# Reading a minibinder's interface with a Rotaria galectin

A phenylalanine at the start of a proline-rich loop marks this site on a galectin from Rotaria. The sequence shown may be a single domain of the protein.

Target: MQSYYKKFQLGVLSLTSPSLTYLKIPGLSFAFHHTTPLVYRLSFEGECRVPESGSVFQIDFIYDDHLLHNGDQLVLNDGRNIMHQTPAHWHKPSMGAYHEICIHSDIVQLPSGTHMVDVGFQLFAPFPNTAISLSRAKLIVELIQYSSNVNHGLPMLPLGASIG

Starting minibinder, 83 residues: NEDEEKLKAAMKELRRLMLKIIDYAFESPEVNEEGFEEAVQEVLSVIKENKGLLSKKDKRDYKISLTLFRRAMKAKVEKARRQ

In silico complex, binder last:
Amino acid sequence: MQSYYKKFQLGVLSLTSPSLTYLKIPGLSFAFHHTTPLVYRLSFEGECRVPESGSVFQIDFIYDDHLLHNGDQLVLNDGRNIMHQTPAHWHKPSMGAYHEICIHSDIVQLPSGTHMVDVGFQLFAPFPNTAISLSRAKLIVELIQYSSNVNHGLPMLPLGASIG
Amino acid sequence: NEDEEKLKAAMKELRRLMLKIIDYAFESPEVNEEGFEEAVQEVLSVIKENKGLLSKKDKRDYKISLTLFRRAMKAKVEKARRQ
Repeated sequence: MQSYYKKFQLGVLSLTSPSLTYLKIPGLSFAFHHTTPLVYRLSFEGECRVPESGSVFQIDFIYDDHLLHNGDQLVLNDGRNIMHQTPAHWHKPSMGAYHEICIHSDIVQLPSGTHMVDVGFQLFAPFPNTAISLSRAKLIVELIQYSSNVNHGLPMLPLGASIG
Repeated sequence: NEDEEKLKAAMKELRRLMLKIIDYAFESPEVNEEGFEEAVQEVLSVIKENKGLLSKKDKRDYKISLTLFRRAMKAKVEKARRQ
């Protein structure tokens, strides 16, 4: 059984300073309630305006106000350990000012219960006189229930645990 | 004037060092913790030497950025140790 949900960004997000925390992108959040574990397939895409001076930033998903950081350990449902990694977006000054389609995707399993999903944006490096902006973004979430005898190899994210 | 030229030189050097840090943390396939940390200390030294000329915002932003790049470098090192 599959369900498909889509939301669009509210307004335009503009940042000029780095932050130690991710900023939630307005409008790109969902709340779901389910009585069995579900697989979440998440897709983000948006228009990132990168300044002429360059930028370094990351986009990631936030699960129940918990953020996975690069290097966090995840245990797959087949017992294997993996290390969470989110690609960074970086643009050298010589690339000029540019609009790009920035994308991010993930697929995870969440246990039964009520869950929130948000999209986070984090600026790493301002260069002088710079602003990076994000506009016209969307979040797509697919909720998938596999039969109990299917091993999909996906991590079950812990409820209530601090993740980074 | 001399303060304006010193500030311009400092900002140019900070940009150069930040690009070097980004290369260590993200672009280079090699893991060079010593080179990375030396570059971080150079950034901190330039900030200290120009404390009265750099804006409060710029000083804060560079320090936050260095914290974020240290996290990224730590993740890179950990990945290499697991392979």

That phenylalanine is the target's Phe124, and the binder meets it with helices 1 and 3. All structures and outcomes here come from computation, not measurement, so real binding may differ.

Each design makes two substitutions in the binder, so their separate effects remain uncertain. It is compared with the template, the best design so far. Residues are the binder's unless assigned to the target.

## Design 1

Q: With phenylalanine 26 to tyrosine and leucine 68 to phenylalanine, would the binder lose grip?

A: Yes, its predicted grip loosens greatly. In the template, Phe26 (helix 1) and Leu68 (helix 3) both rest against target Phe124, also reaching target Ala88 and Leu20 respectively. The variant cannot be placed reliably, so crowding by the larger side chains is only a guess.

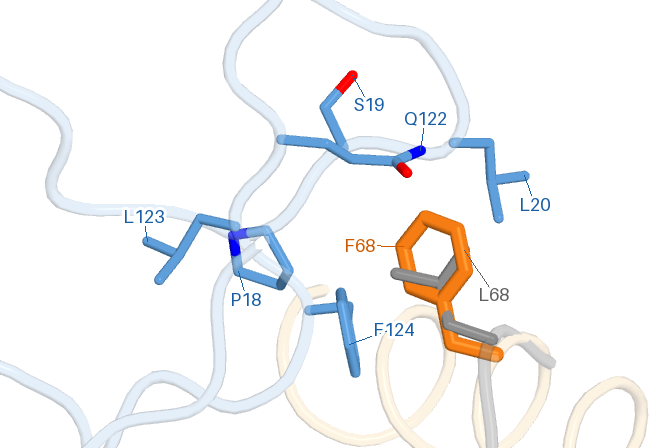
Leucine 68 to phenylalanine near target Leu20 and Phe124, with the old side chain gray, the new one orange and target residues blue. Each close-up shows one of several predicted models, with close polar atoms joined by dashes; the discussion ignores those that don't recur across predictions.

## Design 2

Q: Is the binder worse after aspartate 61 to methionine and serine 65 to phenylalanine?

A: Yes, it is predicted to bind far worse. On helix 3, Asp61 hydrogen-bonds to target Ser17, and Ser65 to the backbone of target Phe124. Neither replacement side chain can make those bonds, and no dependable binding arrangement emerges.

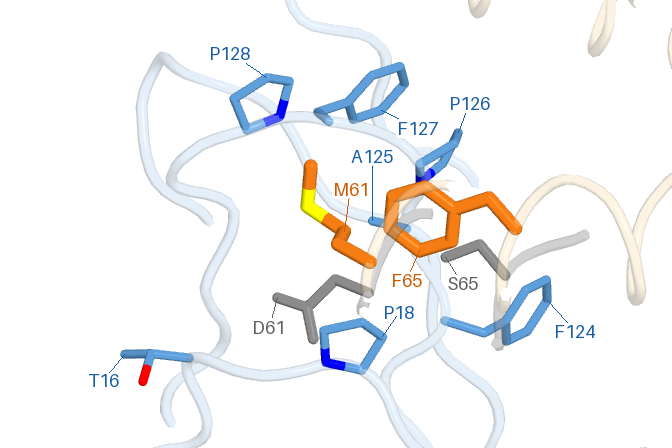
Aspartate 61 to methionine and serine 65 to phenylalanine, with target Pro18, Phe124 and Pro126.

## Design 3

Q: Does the variant with arginine 60 to glutamate and isoleucine 64 to glutamate hold on more tightly?

A: Seemingly not; its modelled grip loosens sharply. Position 60 has no stable target contact either way. Ile64 lies across target Pro18, Ser19 and Leu20, while Glu64 loses Ser19. Putting a charge against proline and leucine probably carries a cost.

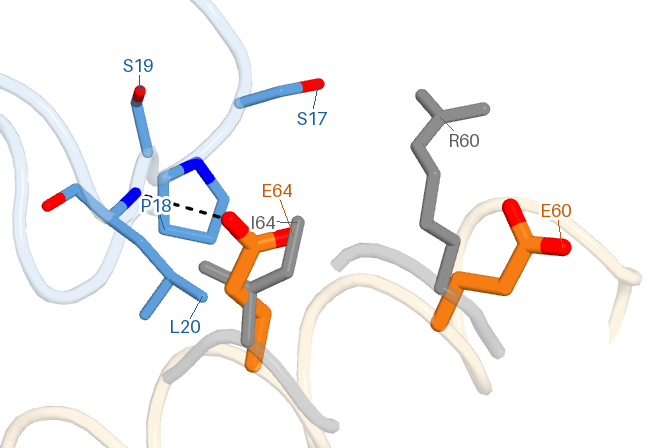
Arginine 60 to glutamate and isoleucine 64 to glutamate, with target Pro18, Ser19 and Leu20.

## Design 4

Q: What do serine 65 to alanine and phenylalanine 69 to tyrosine do to affinity?

A: They lower predicted affinity. Without a hydroxyl, Ala65 gives up the backbone bond to target Phe124 and only grazes the surface. Tyr69, one turn along, keeps target Val56 and Phe124 but loses Ala125. The missing hydrogen bond is a plausible cause.

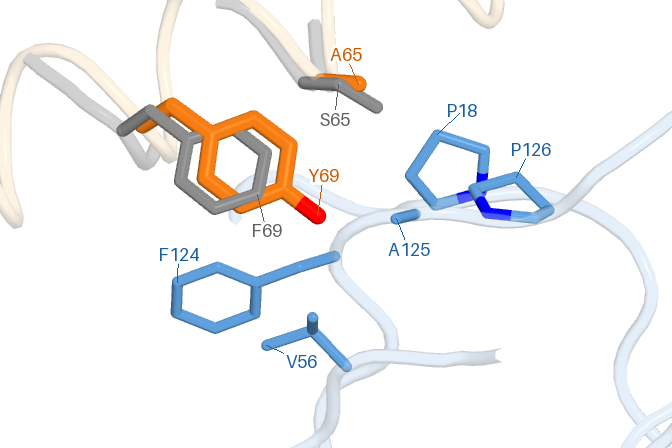
Serine 65 to alanine and phenylalanine 69 to tyrosine, with target Val56, Phe124 and Ala125.

## Design 5

Q: Can the variant with serine 65 to tyrosine and glutamate 78 to tyrosine out-bind the template?

A: No, it is predicted to fall far short. Tyr65 meets target Pro18, Phe124 and Ala125, and hydrogen-bonds to the backbone of target Pro126 instead of Phe124. Meanwhile Asp61 loses target Ser17 and Ala75 loses target Asn70, suggesting that the ring shifts helix 3. Position 78 gives up only a faint touch on target Met83.

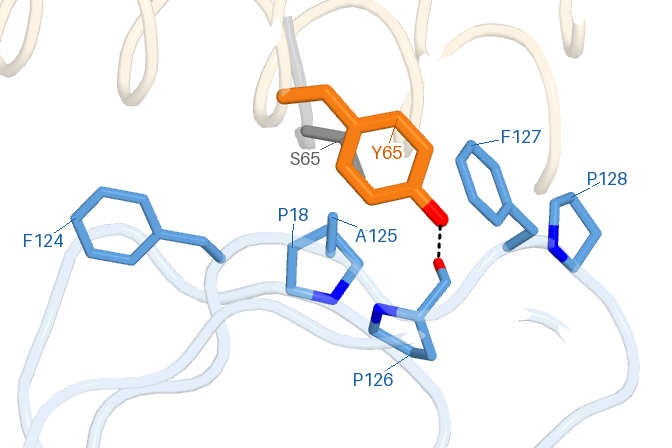
Serine 65 to tyrosine, with target Pro18, Phe124, Ala125 and Pro126.

## Design 6

Q: Is binding worse or better with leucine 19 to aspartate and alanine 75 to glutamate?

A: Better, by prediction. On helix 1, Leu19 touches only target Pro93. Asp19 keeps that contact, reaches target Lys92, and hydrogen-bonds to the side chain and backbone of target Ser94. On helix 3, Glu75 turns a simple contact with target Asn70 into a hydrogen bond. Both carboxylates find polar partners, so either may help. This design becomes the template.

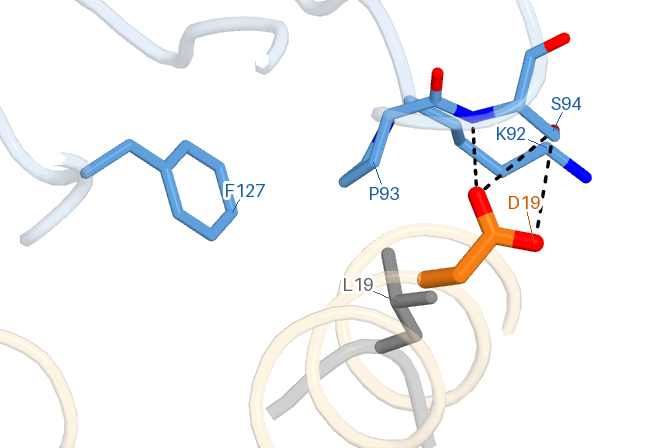
Leucine 19 to aspartate, with target Lys92, Pro93 and Ser94.

## Design 7

Q: Would isoleucine 22 to methionine and leucine 68 to methionine cost the binder its grip?

A: Yes, the expected grip is much looser. Met22 keeps Ile22's contacts with target Val56, Trp90 and Lys92 and adds His91. Met68 still meets target Leu20 and Phe124. These contacts do not explain the drop, though flexible methionines may fit less snugly than branched side chains.

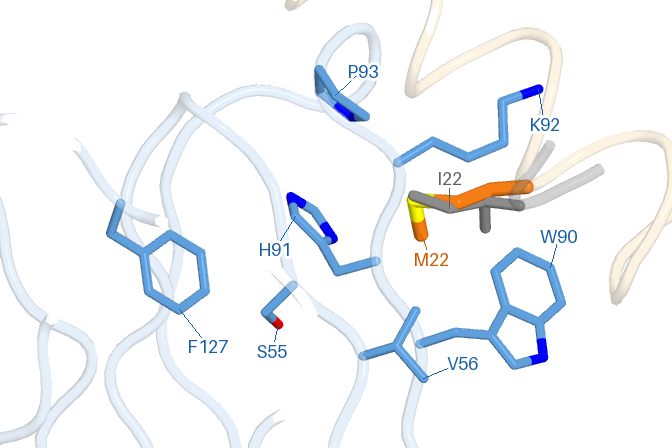
Isoleucine 22 to methionine, with target Val56, Trp90, His91 and Lys92.

## Design 8

Q: Do isoleucine 64 to methionine and leucine 68 to tyrosine make a worse binder?

A: Yes, computed binding is far worse. Met64 keeps the same partners, but Tyr68 leaves target Leu20 for Val56. Phe26 loses target Phe124 and Asp61 loses target Ser17, despite new salt bridges from Asp19 and Asp23 to target Lys92. The larger ring may unsettle the centre of the interface.

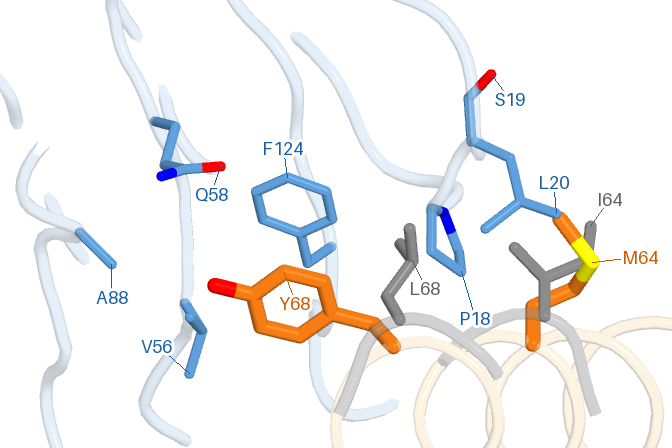
Isoleucine 64 to methionine and leucine 68 to tyrosine, with target Leu20, Val56 and Phe124.

## Design 9

Q: With aspartate 19 to glutamine and phenylalanine 69 to tyrosine, does the binder hold on more tightly?

A: Seemingly not; its predicted grip stays similar, and the template stands. Gln19 remains against target Lys92 and Pro93 but drops the bonds to Ser94, while Asp23 gains a salt bridge to target Lys92. Tyr69 keeps target Val56 and Phe124. Its apparent tolerance here points toward Ala65 as the trouble in design 4.

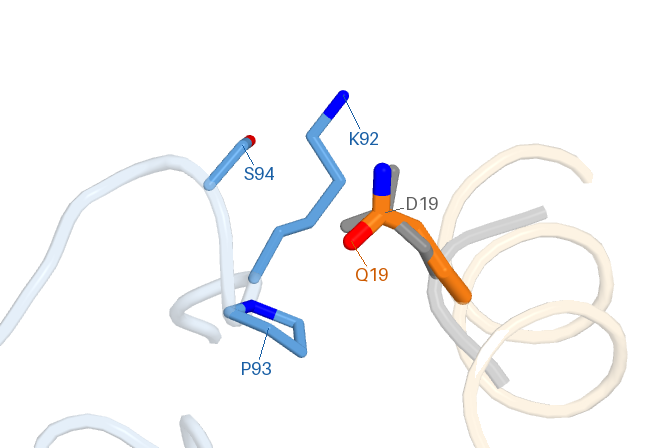
Aspartate 19 to glutamine, with target Lys92, Pro93 and Ser94.

## Design 10

Q: What do aspartate 19 to serine and lysine 79 to arginine do to affinity?

A: Nothing meaningful; predicted affinity holds steady, and neither substitution is kept. Ser19 touches only target Pro93. Arg79, late in helix 3, stays against target Gln85 without lysine's hydrogen bond. These peripheral bonds appear dispensable, although Asp23 again pairs with target Lys92 and may compensate.

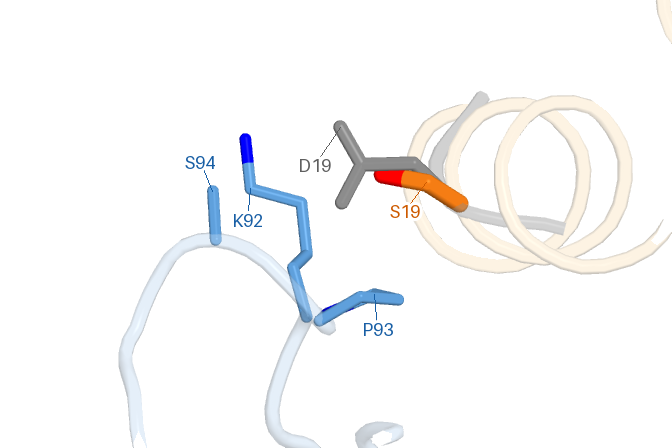
Aspartate 19 to serine, with target Lys92, Pro93 and Ser94.

## Design 11

Q: Can the binder with aspartate 19 to leucine and aspartate 58 to lysine out-bind the template?

A: No, it falls short in the prediction. Leu19 retains only target Pro93, and Ile22 loses target Lys92. Lys58 lacks aspartate's glancing contact with target Pro128. Since Ser19 makes equally sparse contact and ties, leucine's nonpolar character or the charge reversal at 58 may be responsible.

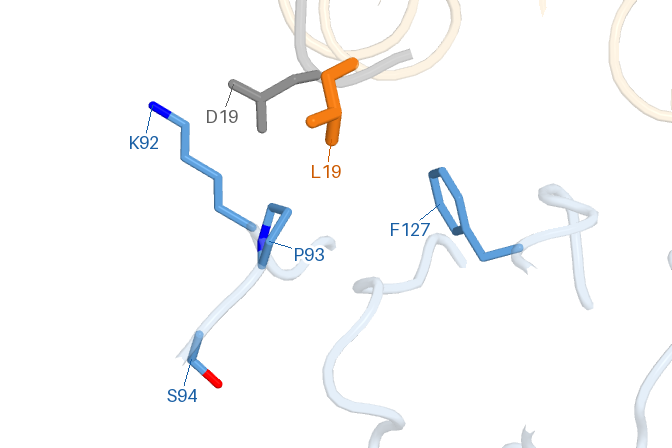
Aspartate 19 to leucine, with target Lys92, Pro93 and Ser94.

## Design 12

Q: Is binding worse or better with phenylalanine 26 to alanine and tyrosine 62 to leucine?

A: Worse, as modelled. Phe26 spans target Val56, Ala88, Trp90 and Phe124, whereas Ala26 reaches only Trp90. On helix 3, Leu62 loses tyrosine's contact with target Pro126. Removing the ring at 26 likely leaves a hydrophobic gap that new polar contacts elsewhere cannot offset.

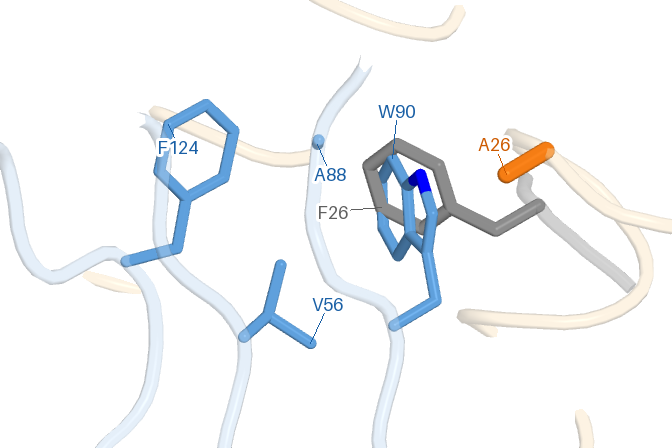
Phenylalanine 26 to alanine, with target Val56, Ala88, Trp90 and Phe124.

## Design 13

Q: Would the binder lose grip with tyrosine 62 to methionine and arginine 82 to histidine?

A: No, its predicted grip stays about the same, and the template is unchanged. Met62 trades target Pro126 for Pro128. Near the binder's end, His82 only brushes target Met83, which Arg82 leans against. Both positions seem adaptable, though a new contact between Leu14 and target Phe127 may mask a loss.

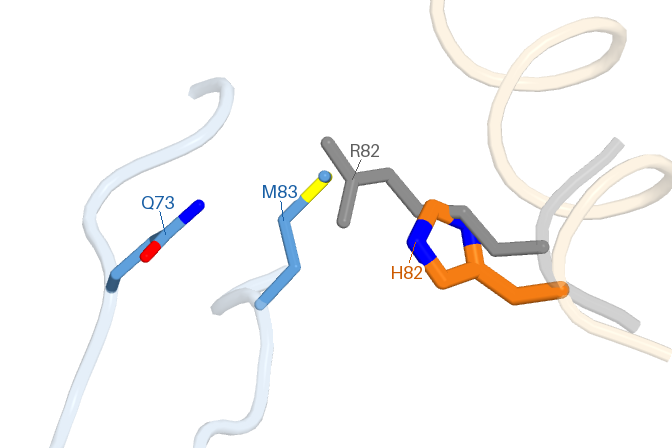
Arginine 82 to histidine, with target Gln73 and Met83.

## Design 14

Q: Is the binder worse than the template after glutamate 27 to asparagine and lysine 79 to leucine?

A: No, it is predicted to bind better. Asn27 stays against target Trp90 but loses the salt bridge to Lys92. Leu79 gives up the hydrogen bond to target Gln85, yet touches both Gln85 and Met83, a suitable nonpolar partner. Arg15 regains target Phe127 and its backbone bond to target Ser53, while Asp19 leaves target Lys92, Pro93 and Ser94. The gain could come from Leu79 or from helix 1 settling differently. Both substitutions enter the template.

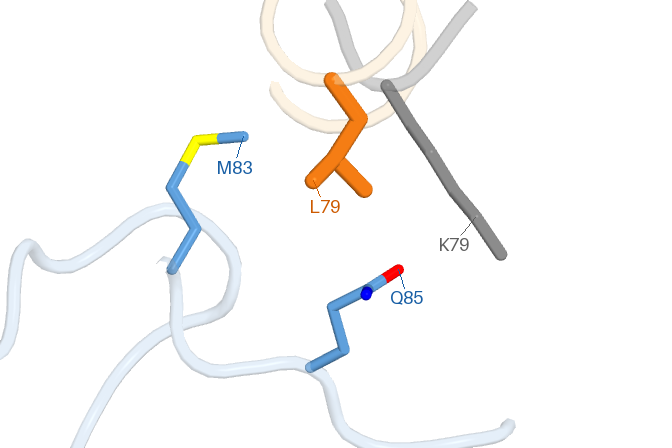
Lysine 79 to leucine, with target Met83 and Gln85.

## Design 15

Q: Does the variant with aspartate 61 to leucine and serine 65 to phenylalanine hold on more tightly?

A: Seemingly not; its predicted grip is far weaker. As in design 2, the side chains that hydrogen-bond to target Ser17 and the Phe124 backbone give way to nonpolar ones, and the binder's placement becomes uncertain. The repetition suggests that this stretch of helix 3 needs compact polar residues.

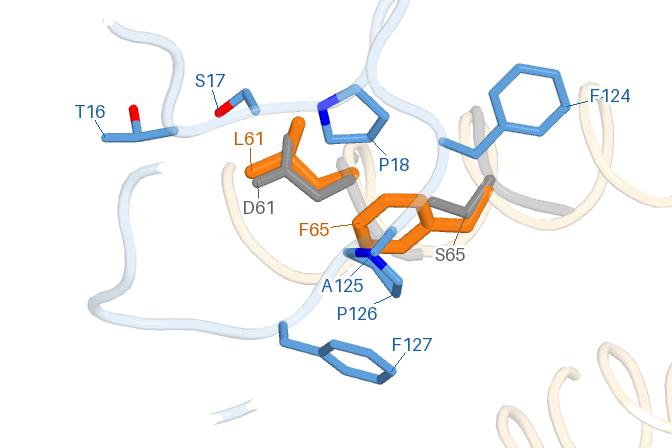
Aspartate 61 to leucine and serine 65 to phenylalanine, overlaid on the template's pose, with target Ser17, Phe124 and Pro126.

## Design 16

Q: What do aspartate 19 to histidine and asparagine 27 to proline do to affinity?

A: They lower computed affinity. Asp19 now just skims target Phe127. His19 contacts target Pro93 and Phe127 and bonds to the backbone of target Ser53, while Arg15 loses its own bond there. Pro27 still touches target Trp90, but lacks the backbone hydrogen that supports a helix. Displacing Arg15 or distorting helix 1 could explain the decline.

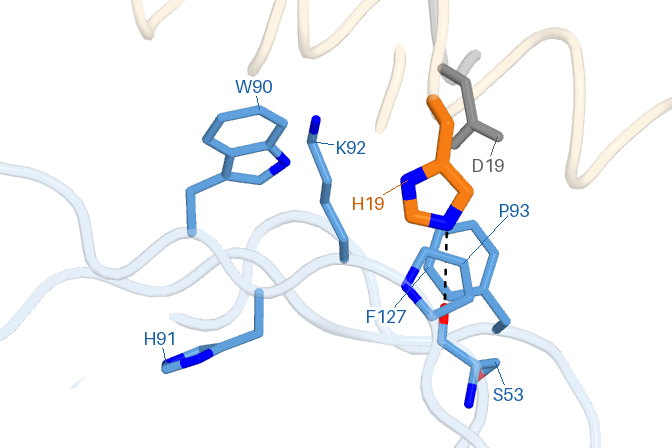
Aspartate 19 to histidine, with target Ser53, Pro93 and Phe127.

## What this target wants

Design 14 is the best overall, with a confidently modelled interface and far better predicted binding than the start. It carries Asp19, Asn27, Glu75 and Leu79.

Final binder: NEDEEKLKAAMKELRRLMDKIIDYAFNSPEVNEEGFEEAVQEVLSVIKENKGLLSKKDKRDYKISLTLFRRAMKEKVELARRQ

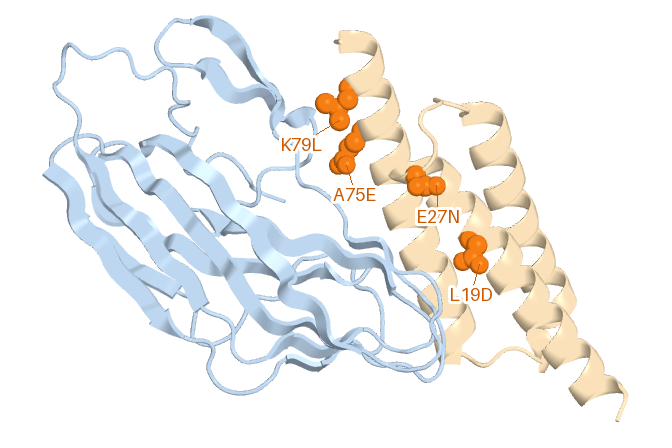
The final complex, with the target pale blue, the binder pale orange and side chains that differ from the start as orange spheres.

The predictions favor a closely fitted hydrophobic core: branched Ile22 against target Val56 and Trp90, Ile64 and Leu68 against target Leu20, and aromatic rings at 26 and 69 against target Val56 and Phe124. Beside it, they favor compact polar residues, with Asp61 bonded to target Ser17 and Ser65 to the target's Phe124 backbone.

At the edges, the favored design places Glu75 by target Asn70, Leu79 by target Met83, Asn27 by target Trp90 and Arg15 by target Ser53. Position 19 accepts aspartate, glutamine or serine, and positions 62 and 82 allow some variation.

With the caution that substitutions come in pairs, the predictions argue against bulk or a missing hydroxyl at 65, nonpolar residues at 61, charge at 64, replacing Leu68, shrinking Phe26 and proline at 27. Extra contacts seem to offer little when they displace the central ones.